# Fitting a minibinder to a DUF4304 protein

How can a small protein hold on to a surface that mixes greasy side chains, charged groups and exposed backbone? Each calls for different chemistry, and all must be met by one fold. That is the problem posed by this site on a DUF4304 domain-containing protein from Actinomycetes, approached here with a 64-residue minibinder. Every structure and outcome below is predicted by computation, and none is measured.

Target sequence: MTRRAPWRAPAWFARPAPRILFLRRLADCGIQIREVRVPFRRYRGGFAFAIRLDVADLPVQTITIVFSLACPESPHVYTDGPSDSPHRYSDGALCMWYPADPGERRWNRSDGAPALLGHIVAHLLREEWWRRTGEWPGCEVIHA

Starting binder: MELELIQVPSEVRINGKDYYILVFFDNDDGKIYFYFSPASASPASKKAAAKSKKKGKTFSELLK

The predicted pose of the binder on its target:
Amino acid sequence: MTRRAPWRAPAWFARPAPRILFLRRLADCGIQIREVRVPFRRYRGGFAFAIRLDVADLPVQTITIVFSLACPESPHVYTDGPSDSPHRYSDGALCMWYPADPGERRWNRSDGAPALLGHIVAHLLREEWWRRTGEWPGCEVIHA
Amino acid sequence: MELELIQVPSEVRINGKDYYILVFFDNDDGKIYFYFSPASASPASKKAAAKSKKKGKTFSELLK
């Protein structure tokens, strides 16, 4: 590849400042954060961090969030908490939305890191309800 | 006590009723709290519920 090759935009997390700013939004909420190595070789070159998630009524658990070079705008999220779930990918990642879902039901990077935390918490709450009751509480958006 | 609302774009259906999940971060203790707010509420009622801090039902309370 020459210096005249077509530009490829690097992933947003390739530069330190955007990574630091993203994590600061969580740190401002008081969330304990540490940057970690990506959990699988396929995520090599990605950006990963772990948070200690202490939610009332849920077990305290470590959440690992991974932005990959293949999916720089849509993270893969893992937990060391309970694994029994009808909505996990085969590698254990939380299946919090589908690609075909409307944008307002999916997390977008412009929504910011606190919104991602909200998606994670909601998914863990749905999983725990399902573990206790056998029913998935994925109700539709309310009329009005 | 200082609570910061973390926007949660999700609804749930529990025992035949629809709820919003309201998620709050408590700046004083560093913990995340949530409750289920009836989803038939107006936008103004959702905002008022968010300001009421911990008035909703917890996960365990709904199971009972």
């Amino acid at each position: 590849m020459t210096r005249r090759a077509p530009w490829r935009a690097p992933a947003w997390f390739a530069r330190p400042a955007p990574r630091i700013l993203f994590l600061r939004r969580l740190a401002d909420c008081g969330i304990q954060i540490r940057e970690v190595r990506v959990p699988f070789r396929r995520y090599r070159g990605g950006f990963a961090f772990a948070i200690r998630l202490d939610v009332a009524d849920l077990p305290v658990q470590t959440i690992t969030i991974v932005f990959s070079l293949a999916c720089p705008e849509s993270p893969h999220v893992y937990t060391d908490g309970p694994s029994d779930s009808p909505h996990r990918y085969s590698d254990g990642a939380l299946c919090m939305w589908y690609p075909a879902d409307p944008g307002e039901r999916r997390w977008n990077r412009s929504d910011g890191a606190p919104a991602l935390l909200g998606h994670i918490v909601a998914h863990l709450l749905r999983e725990e309800w399902w573990r206790r009751t056998g029913e998935w509480p994925g109700c539709e958006v309310i009329h009005a | 006590m200082e609570l910061e609302l973390i926007q949660v774009p999700s609804e749930v259906r529990i025992n035949g009723k629809d709820y919003y999940i309201l998620v709050f971060f408590d700046n004083d203790d560093g913990k995340i709290y949530f409750y289920f707010s009836p989803a038939s509420a107006s936008p103004a009622s959702k905002k008022a519920a968010a300001k009421s801090k911990k008035k909703g039902k917890t996960f365990s309370e709904l199971l009972k």

Each round alters the best design so far and is judged against it. Changed residues always belong to the binder, and the partners they touch belong to the target.

## The second strand and second helix

Round 1 changes Glu11 to Gln, Arg13 to Gln, Ala39 to Asp and Leu62 to Gly. Glu11 hydrogen-bonds through its backbone to target Arg126 and lies against Cys139 and Val141. Arg13 grazes Pro137 and Cys139, Ala39 has no steady partner, and Leu62 rests on Trp129. Would we regret ordering this variant?

Probably, since predicted binding is far worse, with no reliable placement on the target. Glycine removes a greasy contact and may loosen the helix, but any of the changes could contribute.

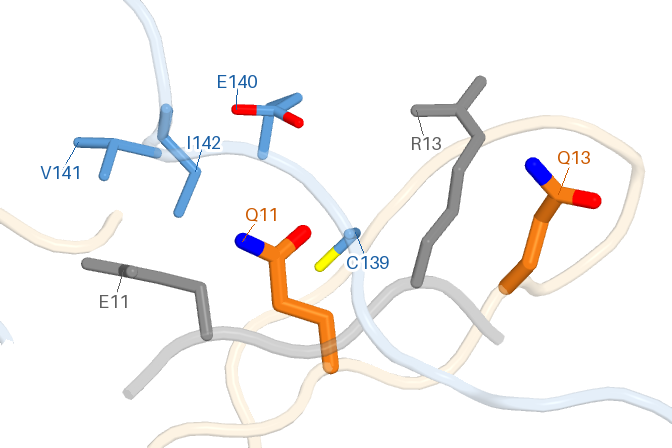
Glu11 to Gln and Arg13 to Gln, laid onto the earlier pose near target Cys139 to Ile142, with old side chains gray, new ones orange and target residues blue. Dashes in these pictures mark polar contacts in a single prediction; some don't hold up in repeat predictions, and the text doesn't count them.

Round 2 changes Ile6 to Phe, Arg13 to Glu, Asn15 to Val and Leu62 to Met. Loop residue Ile6 touches target Leu117, Asn15 has no regular contact, and Arg13 and Leu62 sit as before. Does the binder stick better?

No, it is predicted to bind much worse, and its position becomes uncertain. The ring may crowd Leu117, though nothing separates that from the other changes.

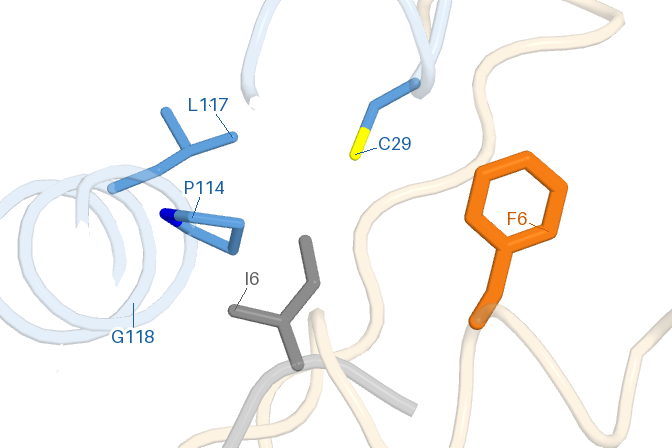
Ile6 to Phe, overlaid on the earlier pose beside target Cys29, Pro114, Leu117 and Gly118.

Round 3 changes Gln7 to Ala, Phe34 to Gln, Phe59 to Val and Leu62 to Ile. Gln7 brushes target Ala115, and Phe34 meets Val55 and Leu125. Phe59 lies against Glu128, Trp129 and Arg132, while Leu62 shares Trp129. Is the target held more firmly?

No, about as firmly in the prediction, so the starting design stays. The binder shifts: Gln34 touches Val121 and Leu125, Val59 moves to Leu125, and Ile62 keeps Trp129. Binder Phe36 also reaches Leu125, so repacking may offset the two lost rings.

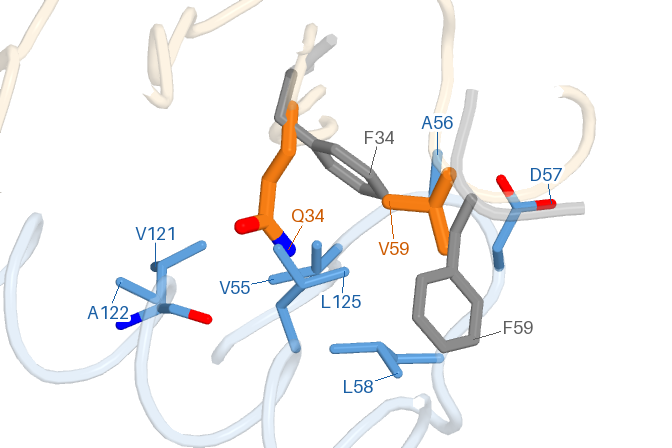
Phe34 to Gln and Phe59 to Val, near target Val55 to Leu58, Val121, Ala122 and Leu125.

## The paired strand and the loops

Round 4 changes Ile32 to Val. This fourth-strand residue pairs its backbone with target Asp54 and Ala56, while its side chain meets Leu53, Val55, Leu117 and Val121. Is the variant predicted to be an improvement?

Yes, and it becomes the best design so far. Val32 keeps the backbone bonds and the contacts with Val55 and Val121, while binder Ile14 gains target Pro137. Valine suits a strand and is one carbon smaller, which may let the binder settle more comfortably despite touching fewer residues.

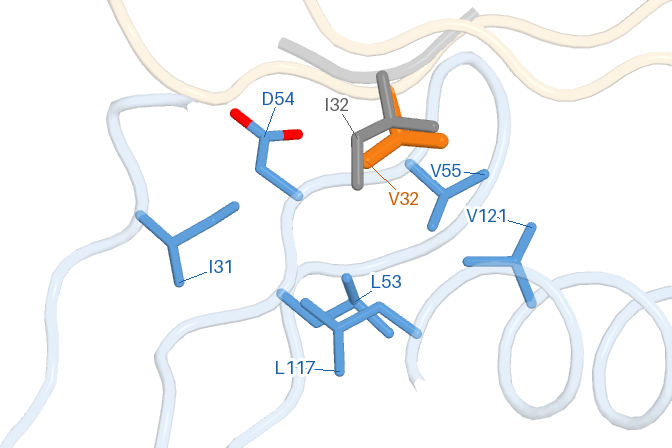
Ile32 to Val, among target Ile31, Leu53, Asp54, Val55, Leu117 and Val121.

Round 5 changes Val8 to Thr, Glu11 to Asp, Arg13 to Glu and Asp18 to His. Val8 nestles against target Ala115, Gly118 and His119. The backbones of Glu11 and Arg13 bond to Arg126 and Pro137 respectively, and Asp18 skims Cys139. What happens to binding?

It is predicted to decrease. Thr8 hydrogen-bonds to the backbone of Gly118 but leaves Ala115 and His119. Asp11 keeps its bond, Glu13 loses its own, and His18 finds no steady partner. One new polar bond may not repay these losses.

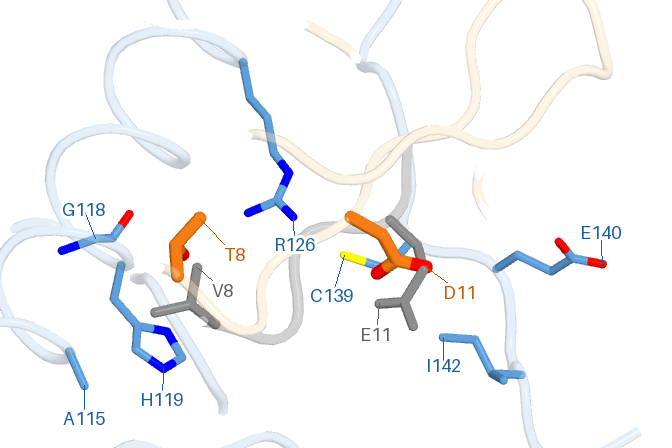
Val8 to Thr and Glu11 to Asp, with target Ala115, Gly118, His119, Arg126, Cys139, Glu140 and Ile142.

Round 6 changes Pro9 to Lys, Ser10 to Glu, Phe25 to Tyr and Asp29 to Leu. Pro9 touches target Arg105 and His119, and Ser10 grazes Ala122 and Arg126. Phe25 covers Cys29, Ile31 and Leu117, while Asp29 brushes target Gly30. Does this improve on the best design so far?

No, the prediction takes a large step backward and gives no dependable pose. Lysine near an arginine, or a hydroxyl in a greasy patch, could be costly, but neither is tested alone.

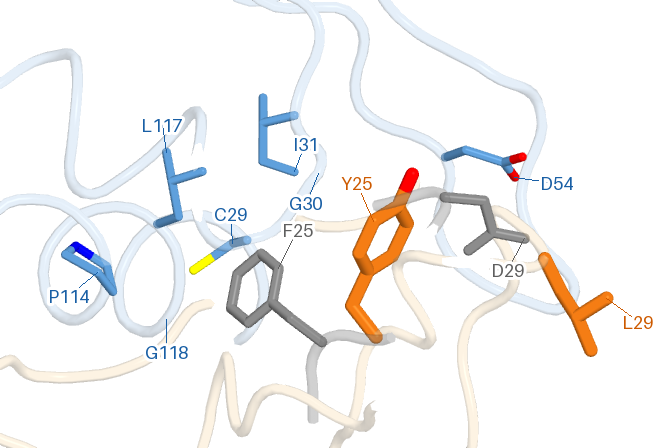
Phe25 to Tyr and Asp29 to Leu, superimposed on the earlier pose near target Cys29, Gly30, Ile31 and Leu117.

Round 7 changes Asn27 to His and Leu63 to Glu. Loop residue Asn27 lightly touches target Asp28, Cys29 and Gly30, and helical Leu63 leans on Trp129 and Arg132. Is this an order we would regret?

Probably, as modelled binding gets worse. His27 settles against Cys29, and Glu63 keeps Trp129 while forming a salt bridge with Arg132. These favorable-looking contacts do not explain the decline.

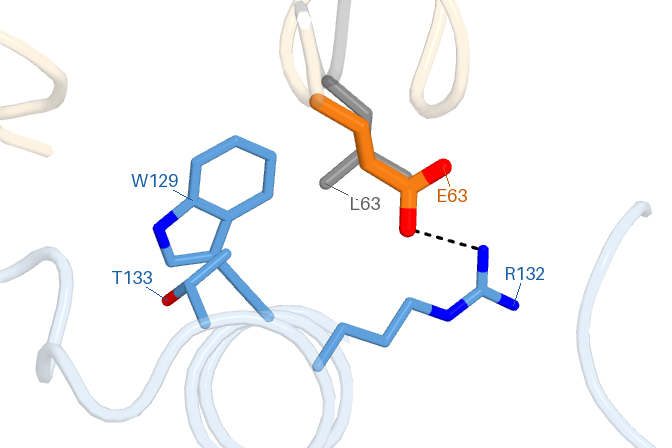
Leu63 to Glu, beside target Trp129, Arg132 and Thr133.

## The second strand against the target helix

Round 8 changes Ser10 to Val alone. The serine makes only glancing contact with target Ala122 and Arg126. Does a greasier residue help the binder stick?

No, predicted binding falls sharply, and the binder has no convincing placement. Perhaps the branched side chain cannot be accommodated with this particular set of neighbors.

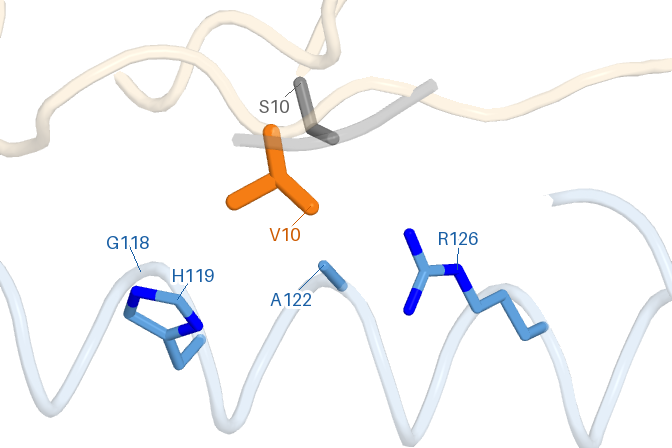
Ser10 to Val, near target Gly118, His119, Ala122 and Arg126.

Round 9 changes Val12 to Met. The valine sits against target Arg126 and Pro137. Does the longer side chain leave the target more firmly bound?

No, less firmly according to the model. Met12 keeps both partners and reaches Trp129, but binder Ile14 loses Pro137. In this setting, the extra reach may not repay the cost of fitting a long, flexible chain.

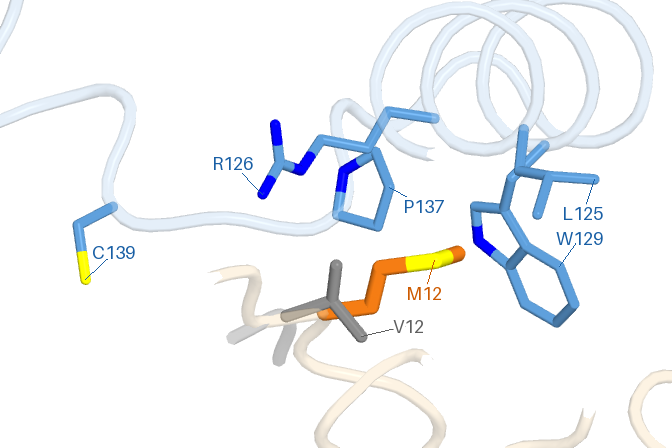
Val12 to Met, with target Leu125, Arg126, Trp129, Pro137 and Cys139.

## The third and fourth strands and nearby loops

Round 10 changes Pro9 to Leu and Val32 to Leu. Pro9 lies against target Arg105 and His119, while Val32 anchors the strand pairing and touches Val55 and Val121. Is an improvement predicted?

No, a large setback, with no trustworthy pose. Leucine may fit the space at 32 poorly, or losing proline may slacken the loop.

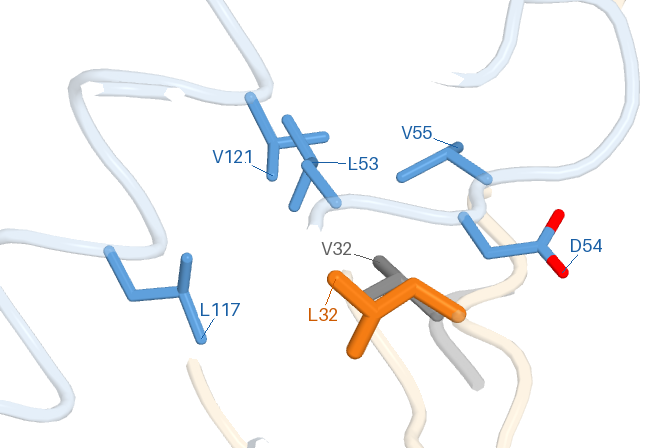
Val32 to Leu, among target Leu53, Asp54, Val55, Leu117 and Val121.

Round 11 changes Asn27 to His on its own, where the asparagine skims target Asp28, Cys29 and Gly30. What happens to predicted binding?

It drops steeply. His27 again meets Cys29, but binder Val8 loses Ala115 and His119, and binder Ile21 loses Leu125. The ring may nudge the whole binder out of position. Since round 7 fares less badly, Glu63 may have softened the damage there.

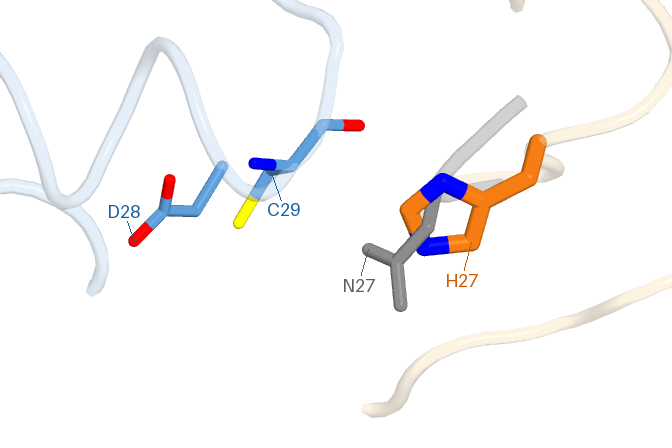
Asn27 to His, next to target Asp28 and Cys29.

Round 12 changes Val32 to Asp, replacing the side chain that rests on target Val55 and Val121. Is this better than the best design so far?

No, it is predicted to be far worse, and no clear binding arrangement emerges. Aspartate would bury a charge among hydrocarbons, near target Asp54, and it also favors strands less than valine does.

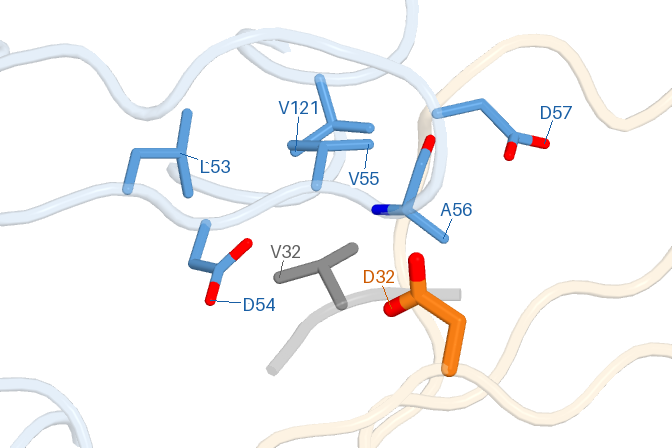
Val32 to Asp, laid onto the earlier pose near target Leu53 to Asp57 and Val121.

Round 13 changes Gln7 to Asp and Val23 to Ile. Gln7 only brushes target Ala115, and Val23, in the third strand, touches Val121. Would we regret ordering this pair?

No, predicted binding improves, and both changes are carried forward. Asp7 has no steady partner, while Ile23 spans Gly118, Val121 and Ala122, the last of which binder Ile21 gives up. Filling the space over these small helix residues is a plausible gain, though Asp7 may also contribute.

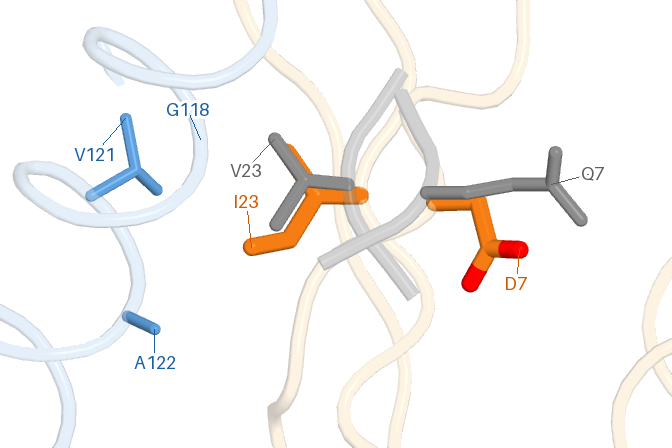
Val23 to Ile, made alongside Gln7 to Asp, with target Gly118, Val121 and Ala122.

## Around target Arg126 and Trp129

Round 14 changes Val12 to Met in this updated design, where the valine still meets target Arg126 and Pro137. Does the binder now stick better?

No, computed binding is worse. Met12 adds Trp129 and binder Ile21 regains Ala122, but binder Phe34 loses Ala56. Added contact again seems insufficient to make methionine worthwhile here.

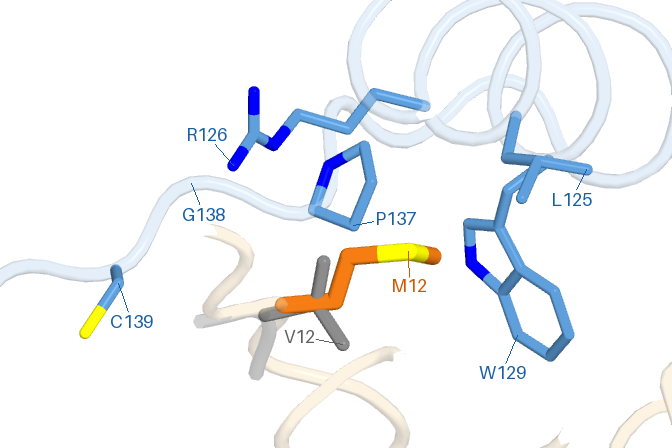
Val12 to Met, near target Leu125, Arg126, Trp129 and Pro137 to Cys139.

Round 15 changes Arg13 to Met, Asp18 to Lys, Phe25 to Thr and Phe59 to Tyr. Arg13 pairs its backbone with target Pro137 and Gly138, and Asp18 has no regular contact. Phe25 covers Cys29 and Leu117, and Phe59 meets Glu128, Trp129 and Arg132. Is the target gripped more firmly?

No, far less firmly in the prediction, which cannot place the binder with confidence. Threonine would leave a greasy patch poorly covered, although the cause remains unresolved.

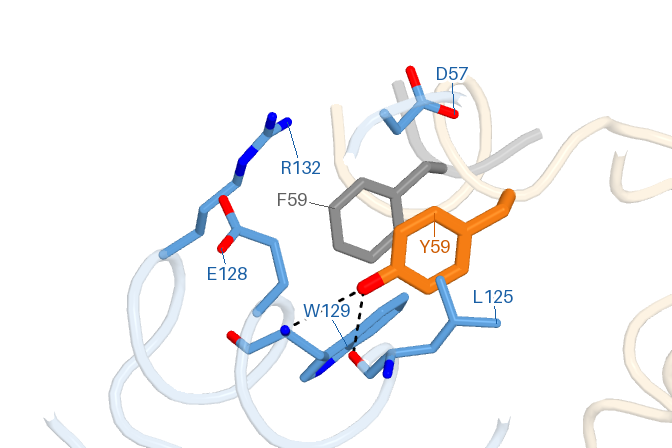
Phe59 to Tyr, with target Asp57, Leu125, Glu128, Trp129 and Arg132.

Round 16 changes Val12 to Met and Asn15 to Arg. Val12 touches target Arg126 and Pro137, while loop residue Asn15 has no steady partner. Is this predicted to be an improvement?

No, it is a step backward. Met12 reaches Trp129 as before, and Arg15 only grazes that ring, apparently too little to compensate.

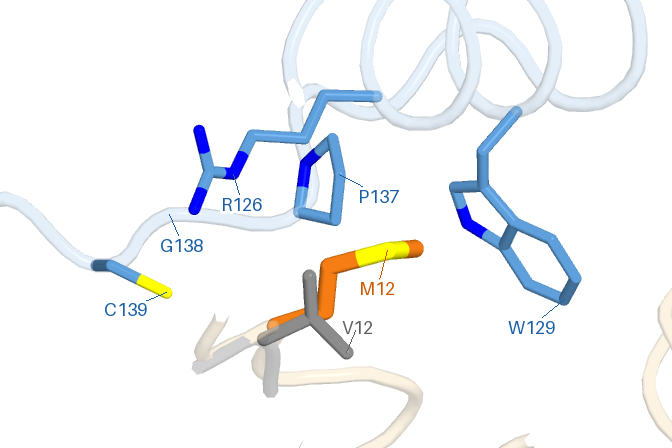
Val12 to Met, beside target Arg126, Trp129 and Pro137 to Cys139.

Round 17 changes Ser10 to Val, Val12 to Met, Asn15 to Arg and Phe34 to Val. Ser10 skims target Ala122 and Arg126, Val12 and Asn15 sit as just described, and Phe34 meets Val55, Ala56 and Leu125. What happens to binding?

It is predicted to increase, and all four changes are kept. Val10 rests on His119 and Ala122, Met12 adds Leu125 and Trp129, Arg15 lies against Trp129, and Val34 retains only Leu125. Binder Ser60 also gains a hydrogen bond to Asp57. Adding Val10 and Val34 together reverses the result of round 16. Perhaps removing the ring makes room for a fit in which Val10 and Met12, each harmful alone earlier, become useful.

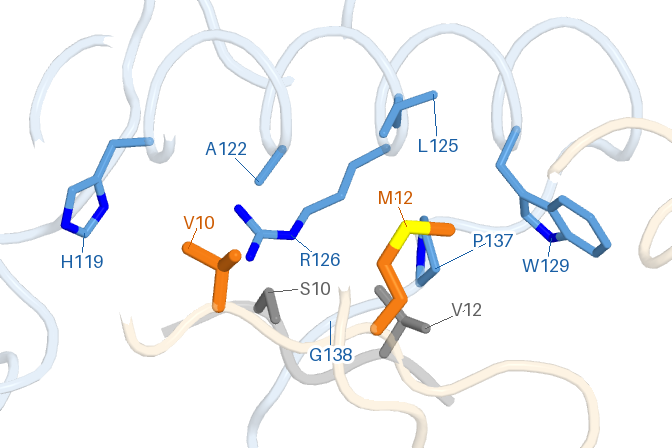
Val12 to Met and Ser10 to Val, with target His119, Ala122, Leu125, Arg126, Trp129, Pro137 and Gly138.

Round 18 changes Met12 to Arg. The methionine lies among target Leu125, Arg126, Trp129 and Pro137. Does arginine improve on it?

No, predicted binding is far worse. Arg12 loses Leu125 and Trp129 and brings its positive charge close to Arg105 and Arg126. Repulsion probably compounds the lost packing, and binder Val10 also leaves His119 and Ala122.

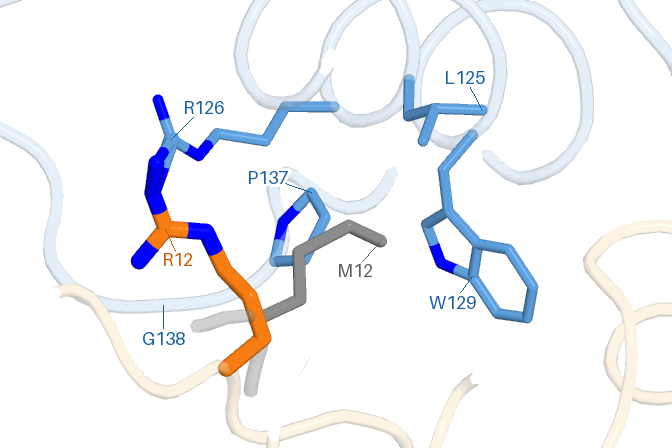
Met12 to Arg, among target Leu125, Arg126, Trp129, Pro137 and Gly138.

## What this target wants from a binder

The best design overall comes from round 17, and is predicted to bind far better than the start, with a confidently modelled interface. It carries Asp7, Val10, Met12, Arg15, Ile23, Val32 and Val34.

Final binder: MELELIDVPVEMRIRGKDYYILIFFDNDDGKVYVYFSPASASPASKKAAAKSKKKGKTFSELLK

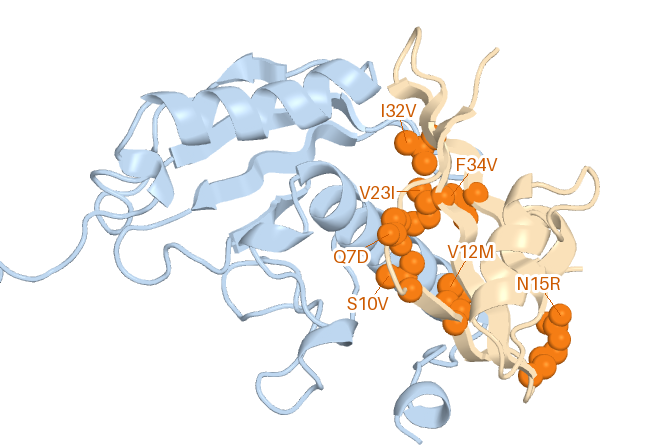
The final complex, with the target pale blue, the binder pale orange and side chains that differ from the start as orange spheres.

The predictions favor a strand paired with the backbone of target Asp54 and Ala56, with a compact valine at binder position 32. They favor greasy side chains along the target helix from Pro114 to Leu125, supplied by binder Ile6, Val8, Val10, Ile21, Ile23 and Val34. Binder Phe25 covers target Cys29, Ile31 and Leu117, and the backbone of binder Glu11 bonds to target Arg126. Target Trp129 is surrounded by binder Met12, Ile14, Arg15, Phe59, Leu62 and Leu63, although many of these positions are never tested alone.

The predictions argue against aspartate at binder position 32, arginine at 12 and histidine at 27. They support Val10 and Met12 only in combination, alongside Arg15 and Val34, so choose side chains for how they fit together as well as for what each can reach.